Mutating an antibody Fv against a bacterial ANR family transcriptional regulator

Target sequence: MNGFRNSSRNGQVWRYQSAGSRAVILEVSGRWMEAAEAWRRAAGVAPRTDWQQFARKRAEHCHRRCRGRV

Starting Fv sequence: VH: EVQLVESGGGLVQPGGSLRLSCAASGYTLDFSIIHWVRQAPGKGLEWIGGILTDPDVPIFSPKFKGRFTISADTSKNTAYLQMNSLRAEDTAVYYCARSDESSSLDYWGQGTLVTVSS VL: DIQMTQSPSSLSASVGDRVTITCRASSSVDSLTVHWYQQKPGKAPKLLIYSNSNLQSGVPSRFSGSRSGTDFTLTISSLQPEDFATYYCQQLYDSFTFGQGTKVEIK

A model of the two together, with the target as the first chain:
Amino acid sequence: MNGFRNSSRNGQVWRYQSAGSRAVILEVSGRWMEAAEAWRRAAGVAPRTDWQQFARKRAEHCHRRCRGRV
Amino acid sequence: EVQLVESGGGLVQPGGSLRLSCAASGYTLDFSIIHWVRQAPGKGLEWIGGILTDPDVPIFSPKFKGRFTISADTSKNTAYLQMNSLRAEDTAVYYCARSDESSSLDYWGQGTLVTVSS
Amino acid sequence: DIQMTQSPSSLSASVGDRVTITCRASSSVDSLTVHWYQQKPGKAPKLLIYSNSNLQSGVPSRFSGSRSGTDFTLTISSLQPEDFATYYCQQLYDSFTFGQGTKVEIK
């Protein structure tokens, strides 16, 4: 039934957005190392390759911000 | 120059719905997070939520999750706040604001007034 | 959620006075940071201080921010006529809530 297929895809998008929302909150709060780890988790549940690549790049950005601190 | 312009405010009845727009210019929405903040008449500021775009990742204050949704259309460089089941206490000026890499709200729109009244 | 209690709710001061506004966090978290905003009637808020103590570009140096334990402080070293406004802190840890505001008025 089309409803189950749509729910499965909505579930994959929802999982990504849930993990990513944690990452965005940490990033906005300036918690760079935690944000980097959260973005790597979002990459792990990304339903598309381009979303996975975006999350990995965001994680690297957060990691660089963390290393810039003394 | 970075500019944010809110629109879509107005008078709406209790239980109604309204969609606000935040049109950005002078930059693209990627790598910036657009936030929504409201202020009831004579009251303080209240953070609603925000969105990182492309792909969309919305964030919400726990108070607003469920009744309000946040989306964006990067082809129009615009973010949206969809408000449902509106109540009198939702009467406020609604601002959008950008956070930059310092995680601060450095650019704000002028605000748009929403009045929920029967 | 971390609650921010802002004090005082209002104050009266004269031009040239030193003004101090405090936001107190409900719990001690080392990574908690605070932004400070100024708002004049009928206008959008304006960022003054980000990440506790960093002065935003274009903001006069009479504004400063600091943290001591759970207390976050905004100081105006010598109040000017254009500084009569309402000031808000915003916590940057979880729900990004604002303090309730401090109105600075002419004495």
């Amino acid at each position: 039934m089309n409803g189950f297929r749509n729910s499965s895809r909505n579930g994959q998008v929802w999982r990504y957005q849930s993990a990513g929302s944690r990452a965005v909150i940490l990033e906005v709060s300036g918690r760079w190392m935690e944000a980097a780890e959260a973005w790597r988790r979002a990459a792990g549940v990304a339903p598309r390759t381009d979303w996975q690549q975006f999350a990995r790049k965001r994680a690297e950005h957060c990691h660089r911000r963390c290393r810039g601190r003394v | 120059e970075v500019q944010l312009v809110e629109s879509g405010g107005g008078l709406v009845q209790p239980g109604g719905s309204l969609r606000l727009s935040c049109a950005a210019s002078g930059y693209t929405l990627d790598f910036s997070i657009i936030h929504w903040v409201r202020q009831a008449p004579g009251k303080g500021l209240e953070w609603i939520g925000g969105i990182l775009t492309d792909p969309d990742v919305p964030i919400f204050s726990p108070k607003f999750k469920g009744r309000f949704t946040i989306s964006a259309d990067t082809s129009k460089n615009t973010a949206y706040l969809q408000m449902n089941s509106l109540r009198a206490e939702d009467t406020a000026v609604y601002y959008c604001a950008r956070s930059d890499e310092s995680s601060s709200l450095d650019y704000w729109g002028q605000g748009t007034l929403v009045t929920v009244s029967s | 959620d971390i609650q921010m209690t802002q004090s005082p709710s209002s104050l009266s001061a004269s031009v040239g006075d030193r003004v101090t506004i405090t936001c107190r966090a409900s719990s001690s978290v080392d990574s908690l940071t605070v932004h400070w905003y100024q708002q004049k009637p009928g206008k959008a808020p304006k960022l003054l201080i980000y990440s506790n103590s960093n002065l935003q570009s274009g903001v006069p140096s009479r504004f400063s921010g600091s943290r001591s334990g759970t207390d976050f402080t905004l100081t105006i070293s010598s109040l000017q006529p254009e500084d009569f406004a309402t000031y808000y802190c915003q916590q940057l840890y979880d729900s990004f809530t604002f303090g309730q505001g401090t109105k600075v008025e002419i004495k």

The site was a mostly helical surface of the target. It included a nonpolar stretch at V24, I25 and V28, the aromatic residues Y16, W39, W51 and F54, and charged residues such as E27, R31, R58 and R65. The starting Fv met it mainly through CDR-H2 and CDR-H3 of the heavy chain (HC) and CDR-L3 of the light chain (LC). Antibody residues carry an HC or LC label and are numbered sequentially along each chain, while unlabelled residues belong to the target. All structures and outcomes here were computed, and no affinity was measured. Each step was compared with the parent sequence, meaning the best design up to that point.

Step 1 combined HC D54F and LC L92F. HC D54 had only grazed target F54, and LC L92 had rested against V28. Predicted affinity rose, and the pair became part of the parent sequence. The pose shifted, with HC F54 packing against target D50, W51 and F54, and LC F92 covering I25 as well as V28. HC F31 gained contacts with V24, E27 and V28, while a few others, including a hydrogen bond from HC S103, were lost. Both new rings probably buried more nonpolar surface, although their contributions could not be separated.

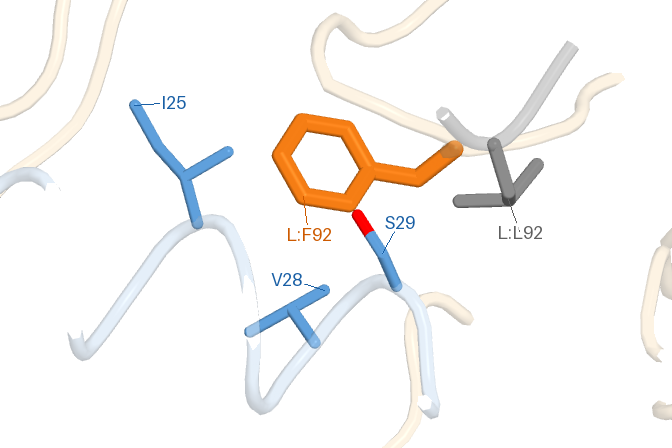
LC L92F beside target I25, V28 and S29, with the old side chain in gray, the new one in orange and target residues in blue. The close-ups each come from a single predicted structure, whose polar contacts are dashed; the text follows the consensus of the predictions, so the two can differ.

Step 2 introduced HC E101D and LC Y93D. HC E101 had formed a salt bridge with R65 while lying against the like-charged E27, and LC Y93 had packed on S29 and R31. Predicted affinity fell sharply. No reliable pose emerged, so the new contacts were unknown. The shorter acid may have fallen short of R65, or the loss of the tyrosine ring may have left R31 poorly covered.

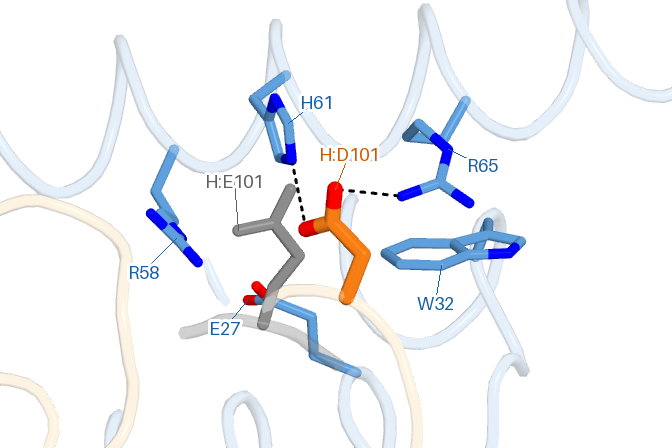
HC E101D with target E27, W32, R58, H61 and R65.

In step 3, HC F54R and LC F92I replaced the ring lying on target D50, W51 and F54 and the ring lying on I25 and V28. The result was a large fall in predicted affinity, and the Fv could not be placed with confidence. Arginine would bring charge to a largely aromatic patch, and isoleucine offers less surface than phenylalanine. Either could have been responsible.

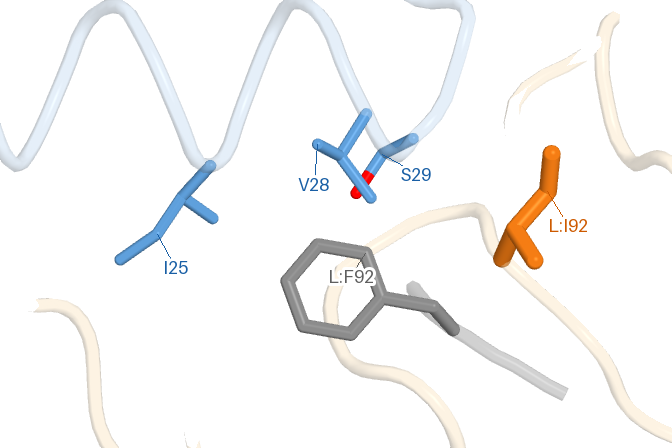
LC F92I with target I25, V28 and S29.

Step 4 paired HC F31D with HC S102D. HC F31 had touched V24, E27, V28 and R58, whereas HC S102 had no lasting contact. Predicted affinity stayed about level, and the parent sequence was kept. Neither aspartate engaged the target steadily, and HC E101 was no longer close to E27. The ring at HC 31 may have contributed little, or relief of the repulsion between the glutamates may have offset its loss.

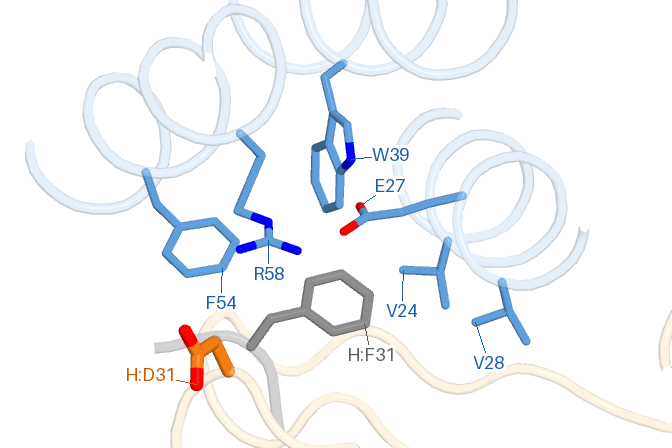
HC F31D with target V24, E27, V28, W39, F54 and R58.

Step 5 tested HC V57L and LC D94N. HC V57 had sat against Y16, G20 and S21. LC D94 had touched I25, made a backbone hydrogen bond to S29 and formed a salt bridge with R31. Predicted affinity fell steeply. The leucine contacted Q17, G20, V24 and W39, leaving Y16 and S21, and HC F31 came away from V24 and V28. The asparagine kept the S29 bond but offered R31 only a neutral hydrogen bond. A poorer fit at HC 57 was plausible, though the lost charge could also have mattered.

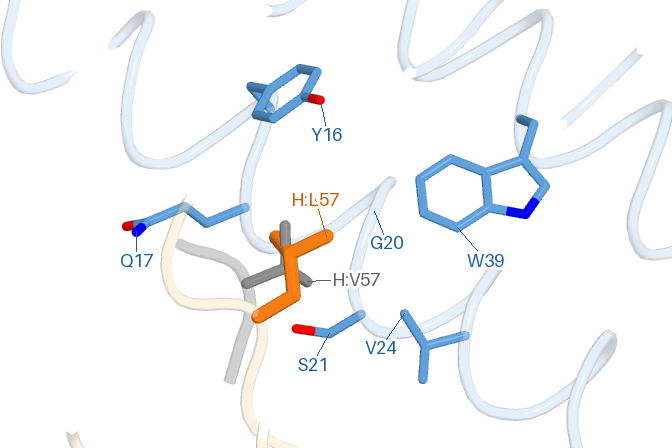
HC V57L with target Y16, Q17, G20, S21, V24 and W39.

The mutations in step 6 were HC I33N and LC Y93R. HC I33 had been in marginal contact with V24 and V28, and LC Y93 had lain over S29 and R31. Predicted affinity fell. The Fv adopted a different pose, in which HC N33 hydrogen-bonded to Q17 and LC R93 just brushed G11. A polar group near the valines, or a positive charge next to R31, could have disfavored the earlier arrangement.

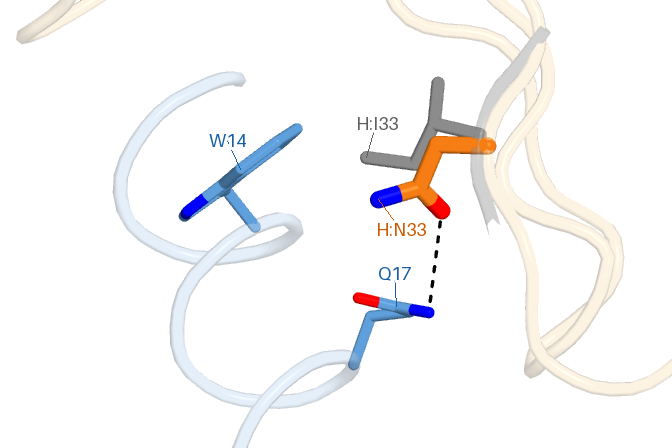
HC I33N with target W14 and Q17, the old binder superimposed on the new pose.

Step 7 made the single mutation HC V57I, at the valine that contacted Y16, G20 and S21. Predicted affinity rose, and this variant became the parent sequence. Isoleucine held those contacts and extended to W39. The gain came even though HC L52 lost contact with V24 and HC E101 lost its salt bridge to R65. Unlike leucine, isoleucine retains valine's branch next to the backbone, which probably let it add nonpolar surface without giving up the existing fit.

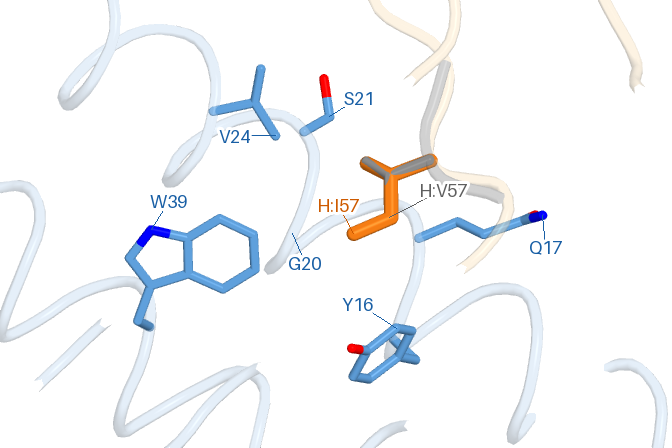
HC V57I with target Y16, Q17, G20, S21, V24 and W39.

Step 8 brought together HC P55T and LC D94S. HC P55 had nestled against Y16, W51 and target F54, and LC D94 had bonded to S29 and R31. There was little change in predicted affinity, so neither mutation was retained. Threonine kept the proline's contacts and added a hydrogen bond to Y16, while the serine barely reached I25 and S29. HC D56 gained contact with W51 as HC F54 slipped off D50 and W51. Gains and losses may have cancelled, but the R31 salt bridge appeared dispensable in this setting, which cast more suspicion on the leucine in step 5.

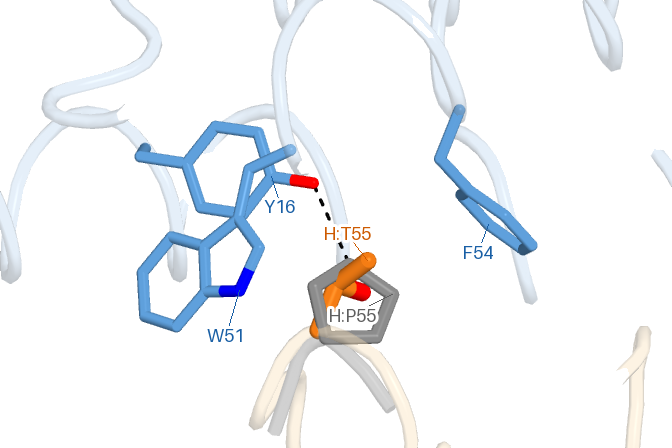
HC P55T with target Y16, W51 and F54.

Step 9 combined HC S103I, at a serine that skimmed V28, with LC Y93N, at the tyrosine covering S29 and R31. A large fall in predicted affinity followed. The isoleucine still hardly touched V28. The asparagine made a backbone hydrogen bond to S29 but did not pack on R31, and LC D94 lost its own bond to S29. Removing the ring seemed the likelier cause, though a cost from the bulkier HC residue could not be excluded.

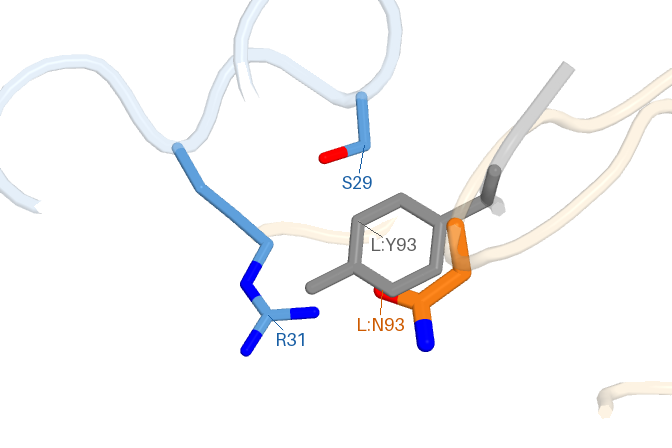
LC Y93N with target S29 and R31.

Step 10 tried HC F31D alone, removing the ring that touched V24, E27, V28 and R58. Predicted affinity was essentially unchanged, and the parent sequence stood. The aspartate found no steady partner, and HC E101 again stopped packing on E27. As in step 4, broad contact at this position seemed to bring little net benefit.

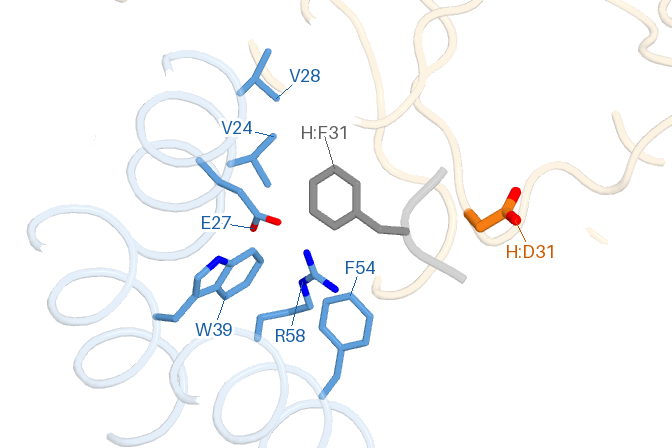
HC F31D with target V24, E27, V28, W39, F54 and R58.

Step 11 introduced HC D56G and LC V29D. HC D56 had made a backbone hydrogen bond to Q17, and LC V29 had no persistent contact with the target. Predicted affinity rose, and both mutations entered the parent sequence. Glycine preserved the Q17 bond, and LC D29 stayed clear of the target. HC L52 regained V24, while LC Y93 lost S29. These contacts did not clearly explain the gain. Glycine may have eased the turn in CDR-H2, or the new acid may have complemented the arginine-rich target from a distance.

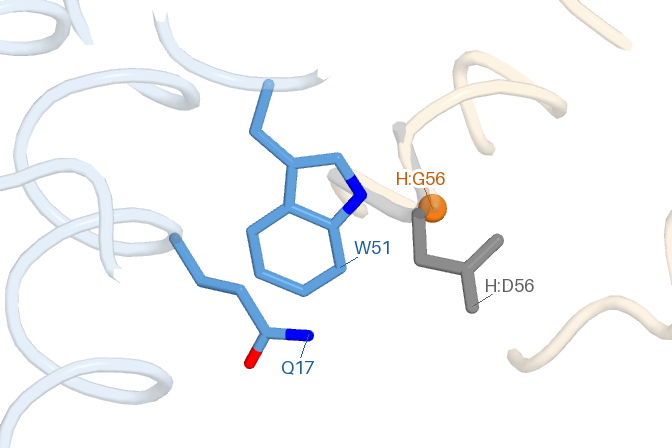
HC D56G with target Q17 and W51.

In step 12, HC F31D was paired with HC P58T. HC F31 had packed on E27, V28 and R58, and HC P58 had a backbone hydrogen bond to S21. Predicted affinity fell. The aspartate only grazed R58, and the threonine kept the S21 bond. Since HC F31D had been neutral before, the loss of proline's rigidity was the likelier explanation, although the parent sequence had changed in the meantime.

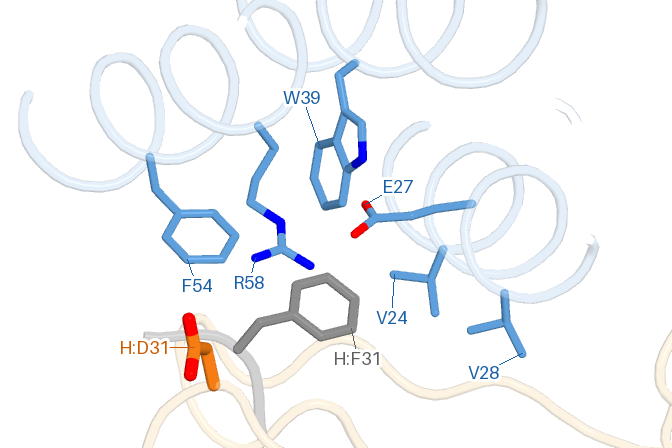
HC F31D with target V24, E27, V28, W39, F54 and R58.

Step 13 changed only the proline set against Y16, W51 and target F54, with HC P55L. Predicted affinity fell a long way, and no dependable pose was found. Threonine had been accommodated here in step 8, so proline itself did not seem essential. More likely, leucine was too large for the space among the aromatic rings.

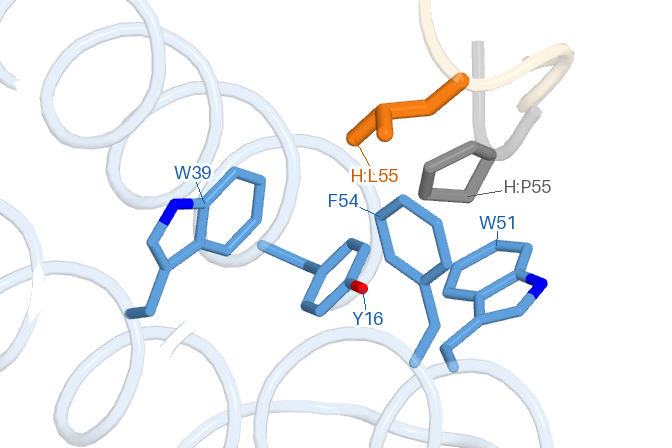
HC P55L with target Y16, W39, W51 and F54.

Step 14 tested HC L52D and LC Y93L. HC L52 had packed against V24 and target F54, and LC Y93 against R31. This pair produced a steep fall in predicted affinity and left the binding pose uncertain. Burying an acid against nonpolar residues is usually costly, and leucine lacks the flat face that tyrosine can offer an arginine. The two effects could not be told apart.

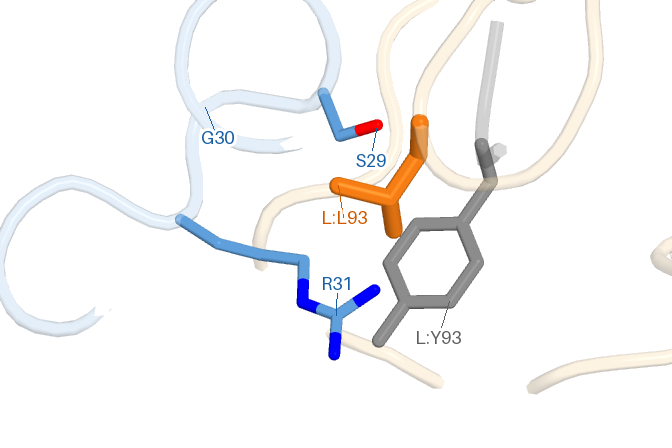
LC Y93L with target S29, G30 and R31, the variant superimposed on the earlier design's pose.

Step 15 combined HC S103V and LC T33L. HC S103 had lightly touched V28, and LC T33 had no steady contact. Predicted affinity held about even, and the mutations were not carried forward. Valine packed on V28, while LC L33 remained off the target. LC Y93 recovered S29, but HC E101 came close to the like charge of E27, which may have cancelled any benefit of the added packing.

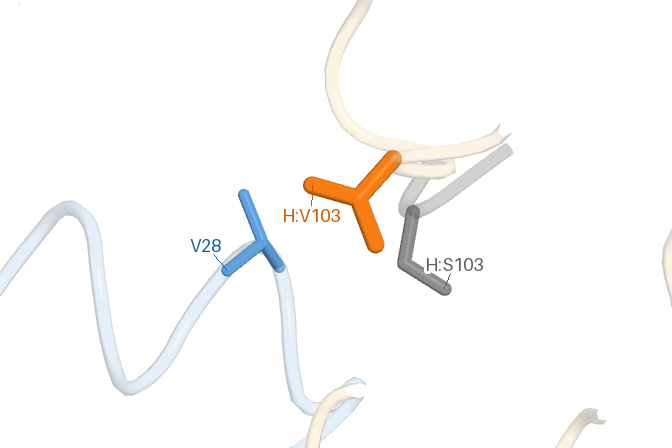
HC S103V with target V28.

Step 16 paired LC T33L with HC S99T, both at positions without lasting target contact. Predicted affinity fell heavily. Neither new residue engaged the target, and the loss of HC E101 packing on E27 explained little, having also occurred in neutral steps. Because LC T33L had been tolerated in step 15, HC S99T was the more probable cause. Its extra methyl group may have disturbed the base of CDR-H3.

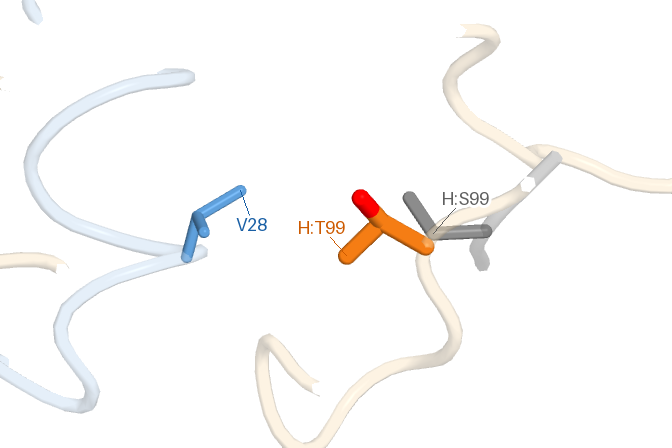
HC S99T with target V28.

Step 17 made HC L52V, shortening the side chain that lay on V24 and target F54. Predicted affinity barely moved, and the parent sequence was retained. Valine kept both contacts, while HC F31 traded E27 and V28 for target F54. A smaller nonpolar residue apparently served this position about equally well.

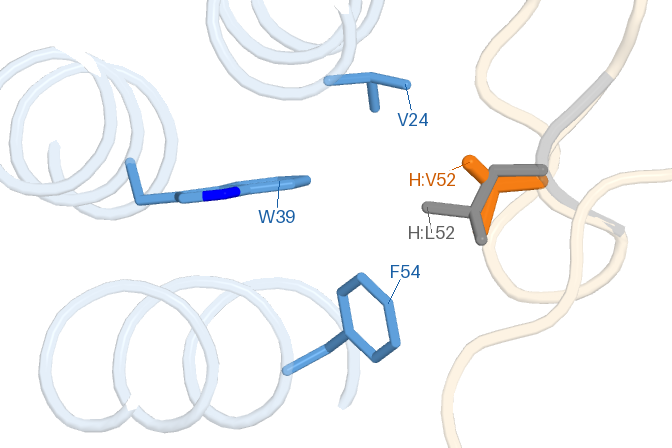
HC L52V with target V24, W39 and F54.

The best design overall came from step 11 and carried HC D54F, HC D56G, HC V57I, LC V29D and LC L92F. Its predicted affinity was far above that of the starting Fv, and its interface was modelled with confidence.

Final Fv sequence: VH: EVQLVESGGGLVQPGGSLRLSCAASGYTLDFSIIHWVRQAPGKGLEWIGGILTFPGIPIFSPKFKGRFTISADTSKNTAYLQMNSLRAEDTAVYYCARSDESSSLDYWGQGTLVTVSS VL: DIQMTQSPSSLSASVGDRVTITCRASSSDDSLTVHWYQQKPGKAPKLLIYSNSNLQSGVPSRFSGSRSGTDFTLTISSLQPEDFATYYCQQFYDSFTFGQGTKVEIK

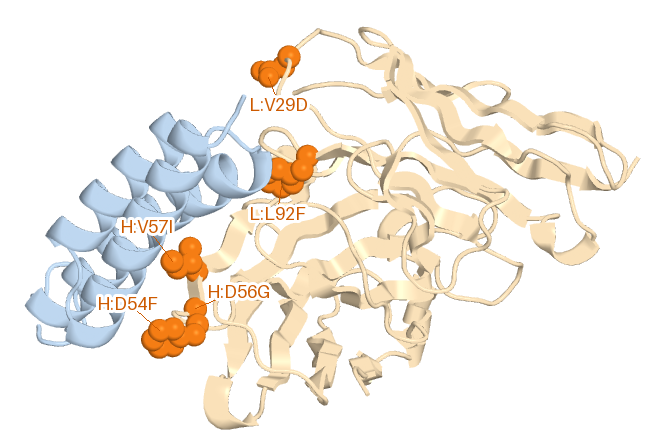
The whole final complex, with the target in pale blue, the binder in pale orange and side chains that differ from the start as orange spheres.

For this target, the predictions favored closely fitted nonpolar side chains on CDR-H2. These were phenylalanine at HC 54 against W51 and target F54, a compact residue at HC 55 beside Y16, leucine or valine at HC 52 over V24, and isoleucine at HC 57 reaching W39. HC I59 covered S21, V24 and I25, while HC G56 and HC P58 supplied backbone hydrogen bonds to Q17 and S21. On CDR-L3, they favored phenylalanine at LC 92 over I25 and V28, and tyrosine at LC 93 against R31. Every variant lacking that tyrosine had lower predicted affinity, though each carried a second mutation.

Salt bridges from LC D94 to R22 and R31 and from HC E101 to R65 were present in the final model but seemed less decisive, and the ring at HC 31 appeared replaceable. The clearest thing to avoid was leucine-sized bulk at HC 55. With less certainty, the predictions also argued against leucine at HC 57, charge at HC 52 or HC 54, and replacing HC P58 or HC S99, which may help shape their loops.